# Side-chain substitutions in a minibinder against CML29

The starting design was a 94-residue minibinder of three helices, set against the probable calcium-binding protein CML29 from flowering plants (Mesangiospermae). Its second helix lay along a largely hydrophobic surface of the target, with the first and third helices adding flanking contacts.

Target sequence: MADATEKAEHDRIFKKFDANGDGKISAAELEEALKTLGSVTADDVKRMMAEIDTDGDGNISYQEFTDFAGANRGLMKDVAKIF

Starting binder sequence: MMHTLRRFMRIARRFQRRLDRALRKIMKLRNKNLKMQRIVLMMALVHIMEIIRELMRRGASRREIRDVEMKLRILERLIRDLERQVEEARRRSQ

In silico complex, binder last:
């Protein structure tokens, strides 16, 4: 399905937000950056994470991200142009 | 260049408000795909804002200004696509 170039693009995007290298994107850090920019509430962040974070730890796993990216390749190609 | 970068930041803040409004609608739909789409677009927005802040701090070339403008145009199209999908999903849930 995804070729090596697509996989490399998805990995690059994920890694930019996996600052600790622990295989997870911290939604809290992402939303905290956005709160600094004045855009979201803590309640909105909490509700969004409750439905995506299957582990309940406030993070988005590599597997969750790659499953999404594989199902949304057109979107991810455009997103990769931003990164 | 500073005037242009300030304008780009205002555009980015408008995108953030559009994504915030989309979030509230998406939460009512309980649609994981749309939630992840919004998160990915927020990641892209944060990245663009970080670029703008860096360029404001160190100065920007004309190429760098054009690159940011292109990224904002791409992100706006993606936000419009998300908004359309949210409305389609809302109609189906009614």
């Amino acid at each position: 399905m995804a070729d090596a170039t697509e996989k490399a693009e998805h990995d690059r995007i994920f890694k930019k937000f996996d600052a600790n290298g622990d295989g997870k994107i911290s939604a809290a850090e992402l939303e905290e950056a956005l709160k600094t920019l004045g855009s979201v509430t803590a309640d909105d962040v909490k509700r969004m994470m409750a439905e995506i974070d299957t582990d309940g730890d406030g993070n988005i796993s590599y597997q969750e991200f790659t499953d999404f990216a594989g199902a949304n390749r057109g979107l991810m190609k455009d997103v990769a142009k931003i990164f | 260049m500073m005037h242009t970068l300030r304008r780009f930041m205002r555009i980015a803040r408008r995108f953030q408000r559009r994504l915030d409004r989309a979030l509230r609608k998406i939460m009512k739909l309980r649609n994981k795909n749309l939630k992840m789409q919004r998160i990915v677009l927020m990641m892209a927005l944060v990245h663009i804002m970080e670029i703008i802040r860096e360029l404001m701090r160190r100065g920007a070339s004309r190429r760098e200004i054009r690159d940011v403008e292109m990224k904002l145009r791409i992100l706006e199209r993606l936000i419009r696509d998300l908004e359309r999908q949210v409305e389609e999903a809302r109609r189906r849930s009614q």

All structures and binding outcomes described here came from computation, and none was measured.

On the binder's second helix, Met36, Ile39, Val40 and Met43 met a surface that included target Phe17, Met48, Ile52 and Phe68. Farther along, binder Ala44 and His47 rested against target Ile82 and Phe83. The first helix reached target Arg47 and Met48, while the third ran beside target Leu75, Asp78, Lys81 and Ile82. This design was the initial lead, and each round was built on the current lead and compared with it.

## Round 1: V40I

V40I made no appreciable difference to predicted binding. Isoleucine touched target Phe68 and Val79 just as valine had, so its extra carbon found no new partner. The starting design remained the lead.

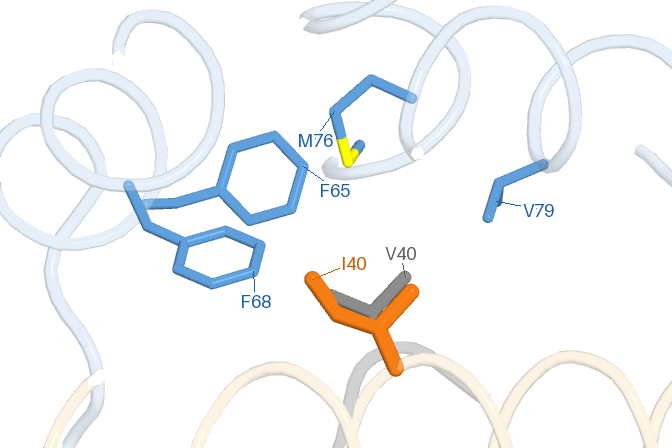
V40I near target Phe68 and Val79, with the old side chain in gray, the new one in orange and target residues in blue. Only one of the repeated predictions is pictured each time, with dashes for its possible hydrogen bonds; the description keeps to bonds found in a majority of the models.

## Round 2: M43W

The M43W mutant looked like a wash in the predictions. Tryptophan kept methionine's contacts with target Phe17 and Ile25 and added Leu30. However, binder Lys35 lost its salt bridge to target Glu51, and binder Ile39 lost contact with target Met48. These changes may have offset one another, and the substitution was not kept.

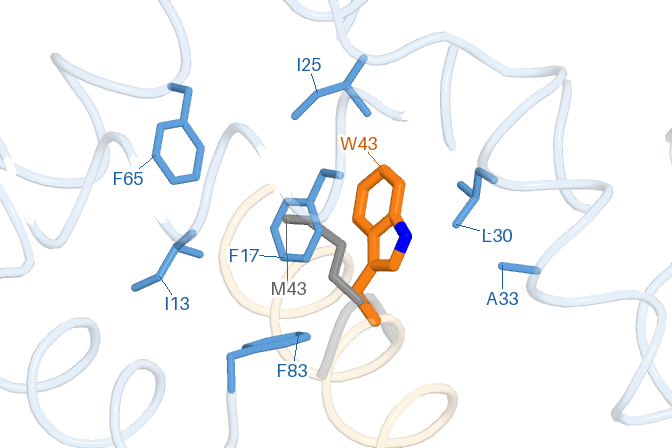
M43W among target Phe17, Ile25, Leu30 and their neighbors.

## Round 3: V40F

V40F was predicted to make the binder neither tighter nor looser than the current lead. The ring stayed against target Phe68 but exchanged Val79 for Phe65, apparently an even trade of hydrophobic partners. The binder retained Val40.

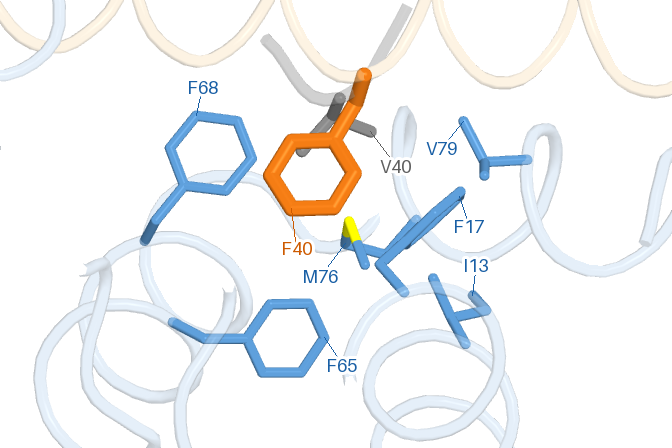
V40F with target Phe17, Phe65, Phe68 and Val79.

## Round 4: M36V and I74N

The computed affinity conferred by M36V and I74N trailed that of the current lead. On the second helix, the shorter Val36 kept target Phe68 but touched Ile52 in place of Ile60. On the third, Ile74 had lain against target Asp78, Lys81 and Ile82, whereas the polar asparagine reached only Ile82.

Reduced nonpolar coverage plausibly outweighed the gains elsewhere, a hydrogen bond from binder Lys71 to the backbone of target Lys81 and a contact between binder Leu78 and target Val79. Neither substitution could be blamed individually, and both were discarded.

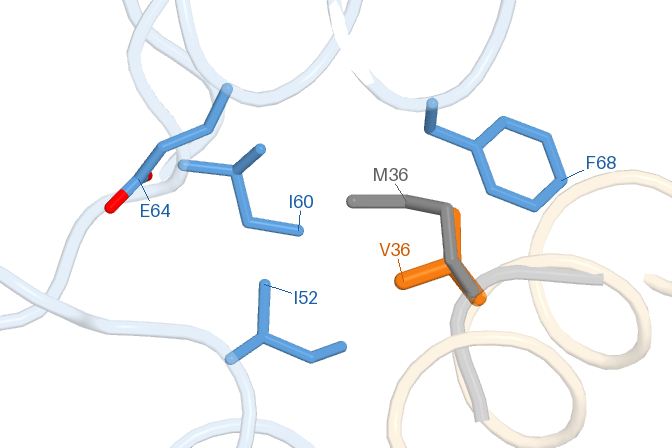
M36V beside target Ile52, Ile60, Glu64 and Phe68.

## Round 5: Q16E and K35S

All told, the variant carrying Q16E and K35S was predicted to bind more strongly. On the binder's first helix, Gln16 had only grazed target Ser39 and Val40. Glutamate settled against Leu37 and Ser39 in that target loop, forming hydrogen bonds to the backbone of Gly38 and Ser39 and to the serine side chain. A carboxylate suits such a site because it can accept hydrogen bonds from both backbone amides and hydroxyls.

On the second helix, Ser35 kept contact with target Ile52 but gave up lysine's salt bridge to Glu51. Binder Val40 also gained target Phe17, and binder Met43 gained target Ala33 and Leu34. The loop bonds offered a likely explanation, although this round could not separate the two substitutions. Both were carried into the new lead.

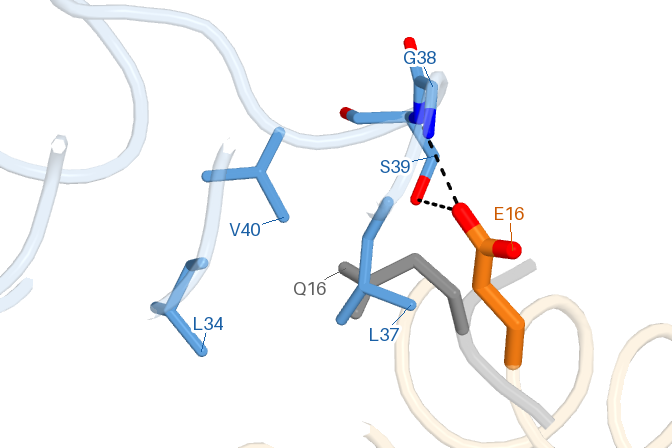
Q16E alongside target Leu37, Gly38, Ser39 and Val40.

## Round 6: I39W and M43F

The variant with I39W and M43F showed a loss in predicted affinity. Binder Ile39 had touched target Leu30, Met48 and Ile52, and tryptophan gave up Ile52 while adding Leu34 and Val45. Binder Phe43 kept methionine's target partners, Phe17, Ala33 and Leu34, and added Leu30.

Nearby, binder Ser35 lost target Ile52 and binder Met36 lost target Ile60. Two bulky rings a turn apart may have kept this end of the helix from seating closely. The pair was dropped.

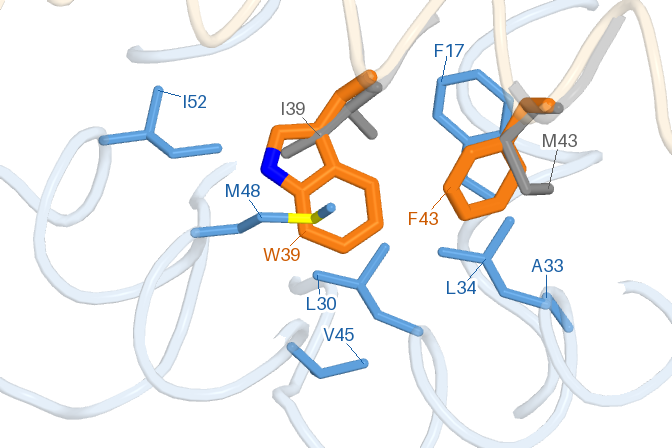
I39W and M43F among target Phe17, Leu30, Leu34, Val45 and Met48.

## Round 7: R77K

R77K left modelled binding essentially as it was. At this third-helix position, lysine formed a salt bridge with target Asp78 as arginine had, suggesting that either positive group served. The lead kept Arg77.

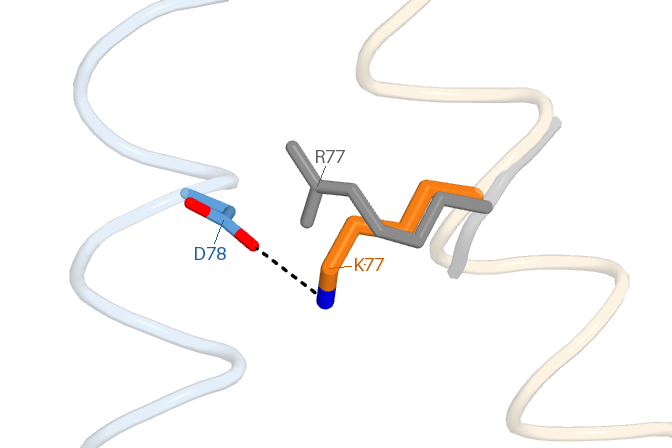
R77K opposite target Asp78.

## Round 8: V40M

The V40M mutant looked, by prediction, level with the current lead. Methionine retained target Phe17, Phe68 and Val79 and extended to Ile13, Phe65 and Met76, while binder Asn33 lost target Phe68. The contacts did not readily explain why this wider reach brought no benefit. Valine stayed.

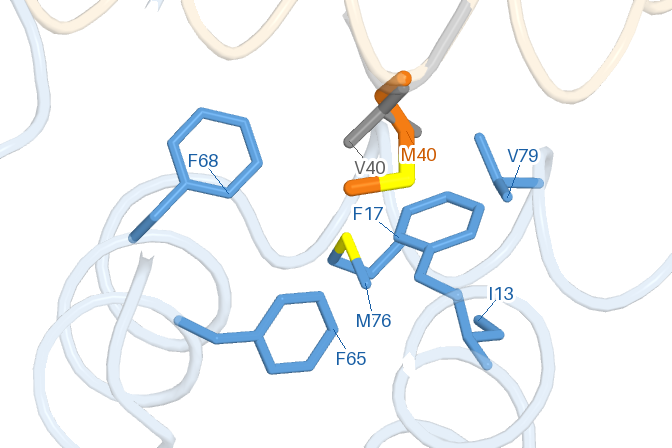
V40M amid target Ile13, Phe17, Phe65, Phe68, Met76 and Val79.

## Round 9: R30K

R30K was expected to give neither a tighter nor a looser binder. In the loop after the binder's first helix, lysine leaned against target Glu51 much as arginine had, preserving a positive charge beside the acid. Binder Met42 picked up target Leu34 without evident benefit, and the lead was unchanged.

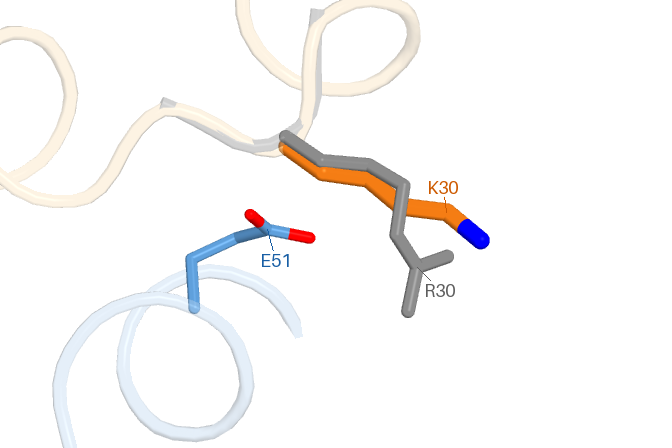
R30K next to target Glu51.

## Round 10: S35Y

The predicted affinity conferred by S35Y roughly equalled that of the current lead. Serine had touched only target Ile52, whereas tyrosine also covered Met48 and Glu51. The position seemed to have room for a ring without rewarding it, and serine was retained.

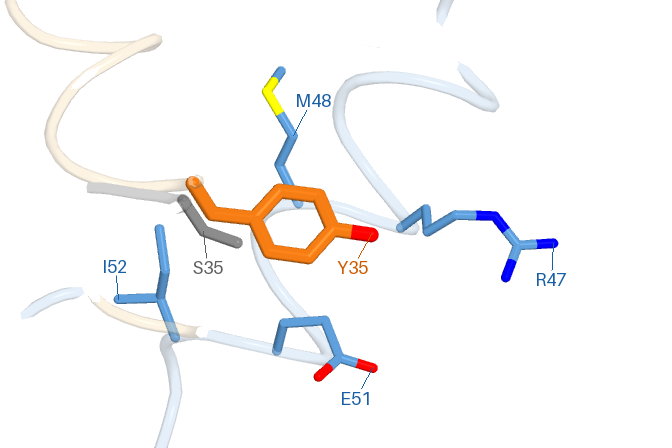
S35Y near target Arg47, Met48, Glu51 and Ile52.

## Round 11: L23K

Overall, the L23K variant was computed to bind more strongly. On the first helix, Leu23 had rested against target Asp44 and Met48, placing a hydrocarbon beside a carboxylate. Lysine gave up Met48 but formed a salt bridge with Asp44.

Binder Asp20 also ceased to sit close to the like charge of target Asp44 and gained contact with target Ser39, while binder Met42 met target Leu34. Better charge pairing probably accounted for the gain. L23K joined Q16E and K35S in the lead.

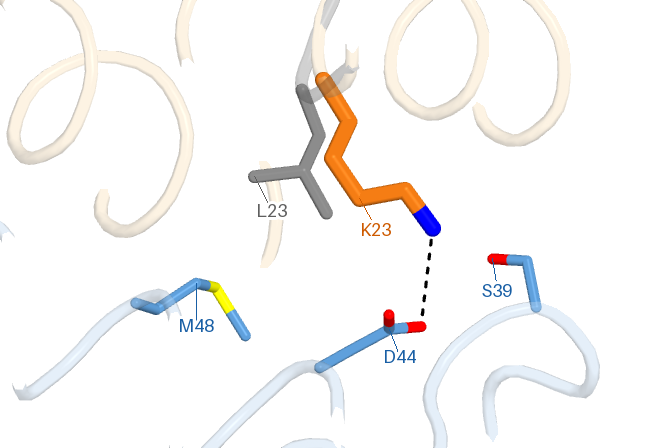
L23K with target Ser39, Asp44 and Met48.

## Round 12: R38L

Variant R38L showed a gain in predicted affinity. Arginine at this second-helix position had made only glancing contact with target Met48. Leucine sat against it, and a nonpolar side chain was presumably the better match for methionine.

Elsewhere, binder Lys23 gained a hydrogen bond to the backbone of target Ser39, and binder Met27 and Arg30 met target Asp44 and Glu51, respectively. Binder Gln37 lost a hydrogen bond to target Asn72, and binder Glu16 lost some contact with target Ser39. R38L was carried forward.

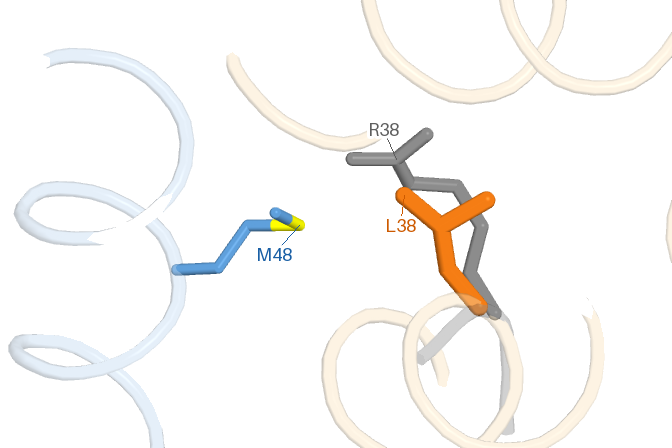
R38L beside target Met48.

## Round 13: S35T

With S35T, the binder was predicted to bind no differently. Threonine kept target Ile52 and added Met48 and Glu51, but binder Leu38 and Lys32, respectively, lost those same partners. Despite some further gains nearby, the contacts seemed mainly to have been redistributed. The lead kept Ser35.

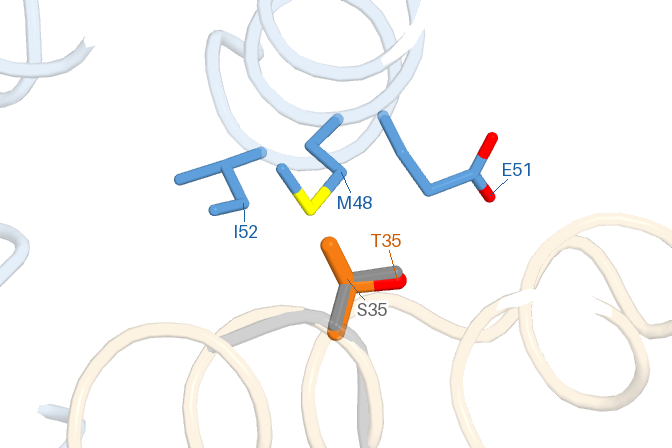
S35T facing target Met48, Glu51 and Ile52.

## Round 14: M49W and L78M

The mutant combining M49W and L78M looked like a draw in the modelling. On the second helix, Trp49 touched target Thr36 where methionine had touched Leu37. On the third, Met78 kept leucine's contacts with target Leu75 and Asp78 and added Ile82, which the binder's own Leu75 lost. Binder Arg77 also came near the like charge of target Lys81. Gains and losses may have cancelled, and neither substitution was adopted.

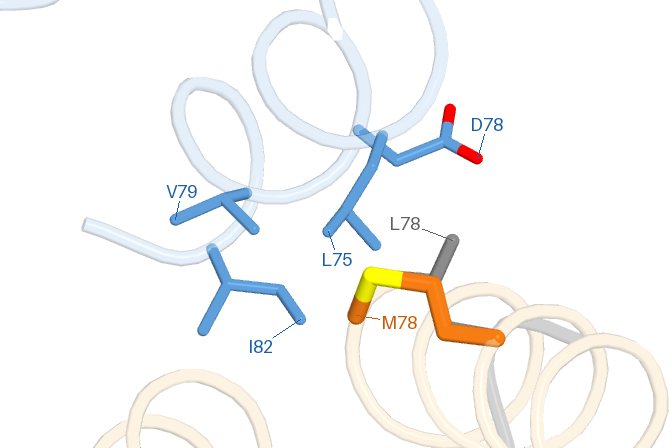
L78M with target Leu75, Asp78, Val79 and Ile82.

## Round 15: E16Y

E16Y was predicted to make a looser binder than the current lead. Tyrosine spread over target Leu37, Ser39 and Val40 and kept a hydrogen bond to Ser39, but lacked glutamate's bond to the Gly38 backbone. Binder Asp20 and Lys23 also lost their interactions with target Ser39. This loop appeared to favor a polar network over broader coverage by a ring, and the binder retained Glu16.

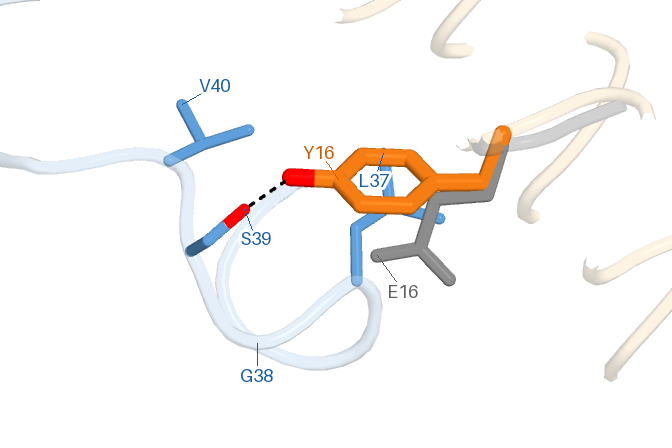
E16Y beside target Leu37, Gly38, Ser39 and Val40.

## Round 16: L38K

The modelled affinity conferred by L38K fell below that of the current lead. Lysine still touched target Met48 and formed a salt bridge with target Glu51, which also gained a hydrogen bond from binder Ser35. However, binder Arg30 lost its own salt bridge to that glutamate, and binder Lys32 lost contact with it. The new bridge thus seemed merely to replace an existing one while returning a charge to a site better suited to leucine. Leu38 stayed in the binder.

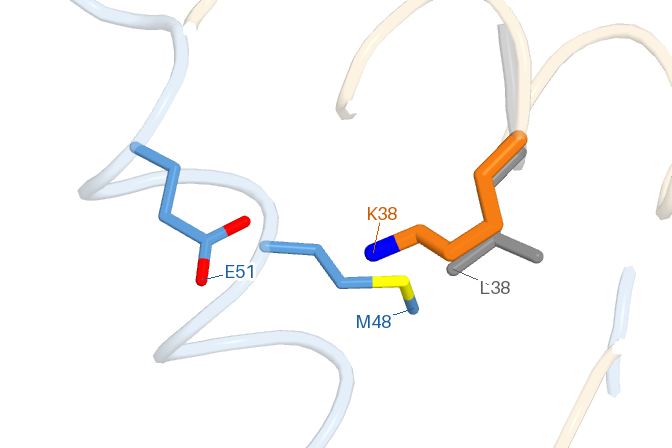
L38K near target Met48 and Glu51.

## The final design

The best design of the series carried Q16E, L23K, K35S and R38L. It ranked far above the starting design in predicted binding, and its interface was modelled with confidence.

Final binder sequence: MMHTLRRFMRIARRFERRLDRAKRKIMKLRNKNLSMQLIVLMMALVHIMEIIRELMRRGASRREIRDVEMKLRILERLIRDLERQVEEARRRSQ

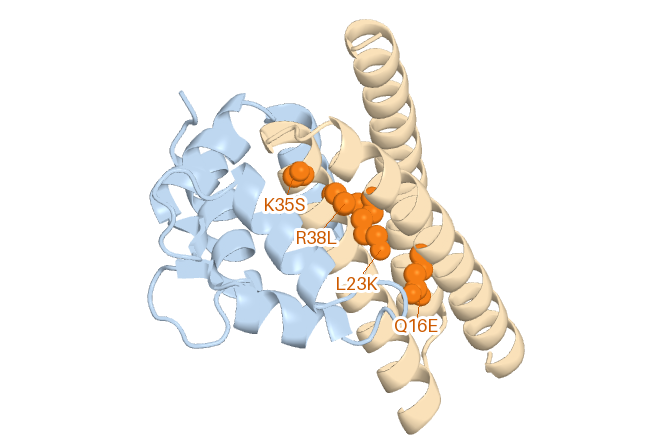
The whole final complex, with the target in pale blue, the binder in pale orange and the side chains that differ from the start as orange spheres.

## What CML29 wants from a binder

The predictions favored a hydrophobic central helix flanked by matched polar groups. Binder Met36, Ile39, Val40, Met42, Met43 and Val46 covered the target's nonpolar surface, and position 38 did better with leucine beside target Met48 than with arginine or lysine. Binder Ala44, His47, Ile48 and Ile74 gathered around target Ile82, and either arginine or lysine at binder position 77 paired with target Asp78.

On the first helix, the favored residues were lysine at position 23, opposite target Asp44, and glutamate at position 16, hydrogen-bonded to target Gly38 and Ser39. The glutamate arrived together with binder Ser35, at a position where threonine and tyrosine did about as well as serine.

The predictions argued against tyrosine at binder position 16, the aromatic pair at 39 and 43, and the combination of valine at 36 with asparagine at 74. Larger hydrophobic residues at position 40 were tolerated but brought no advantage. Matching a side chain's charge and polarity to its target neighbors did more for predicted binding than adding bulk.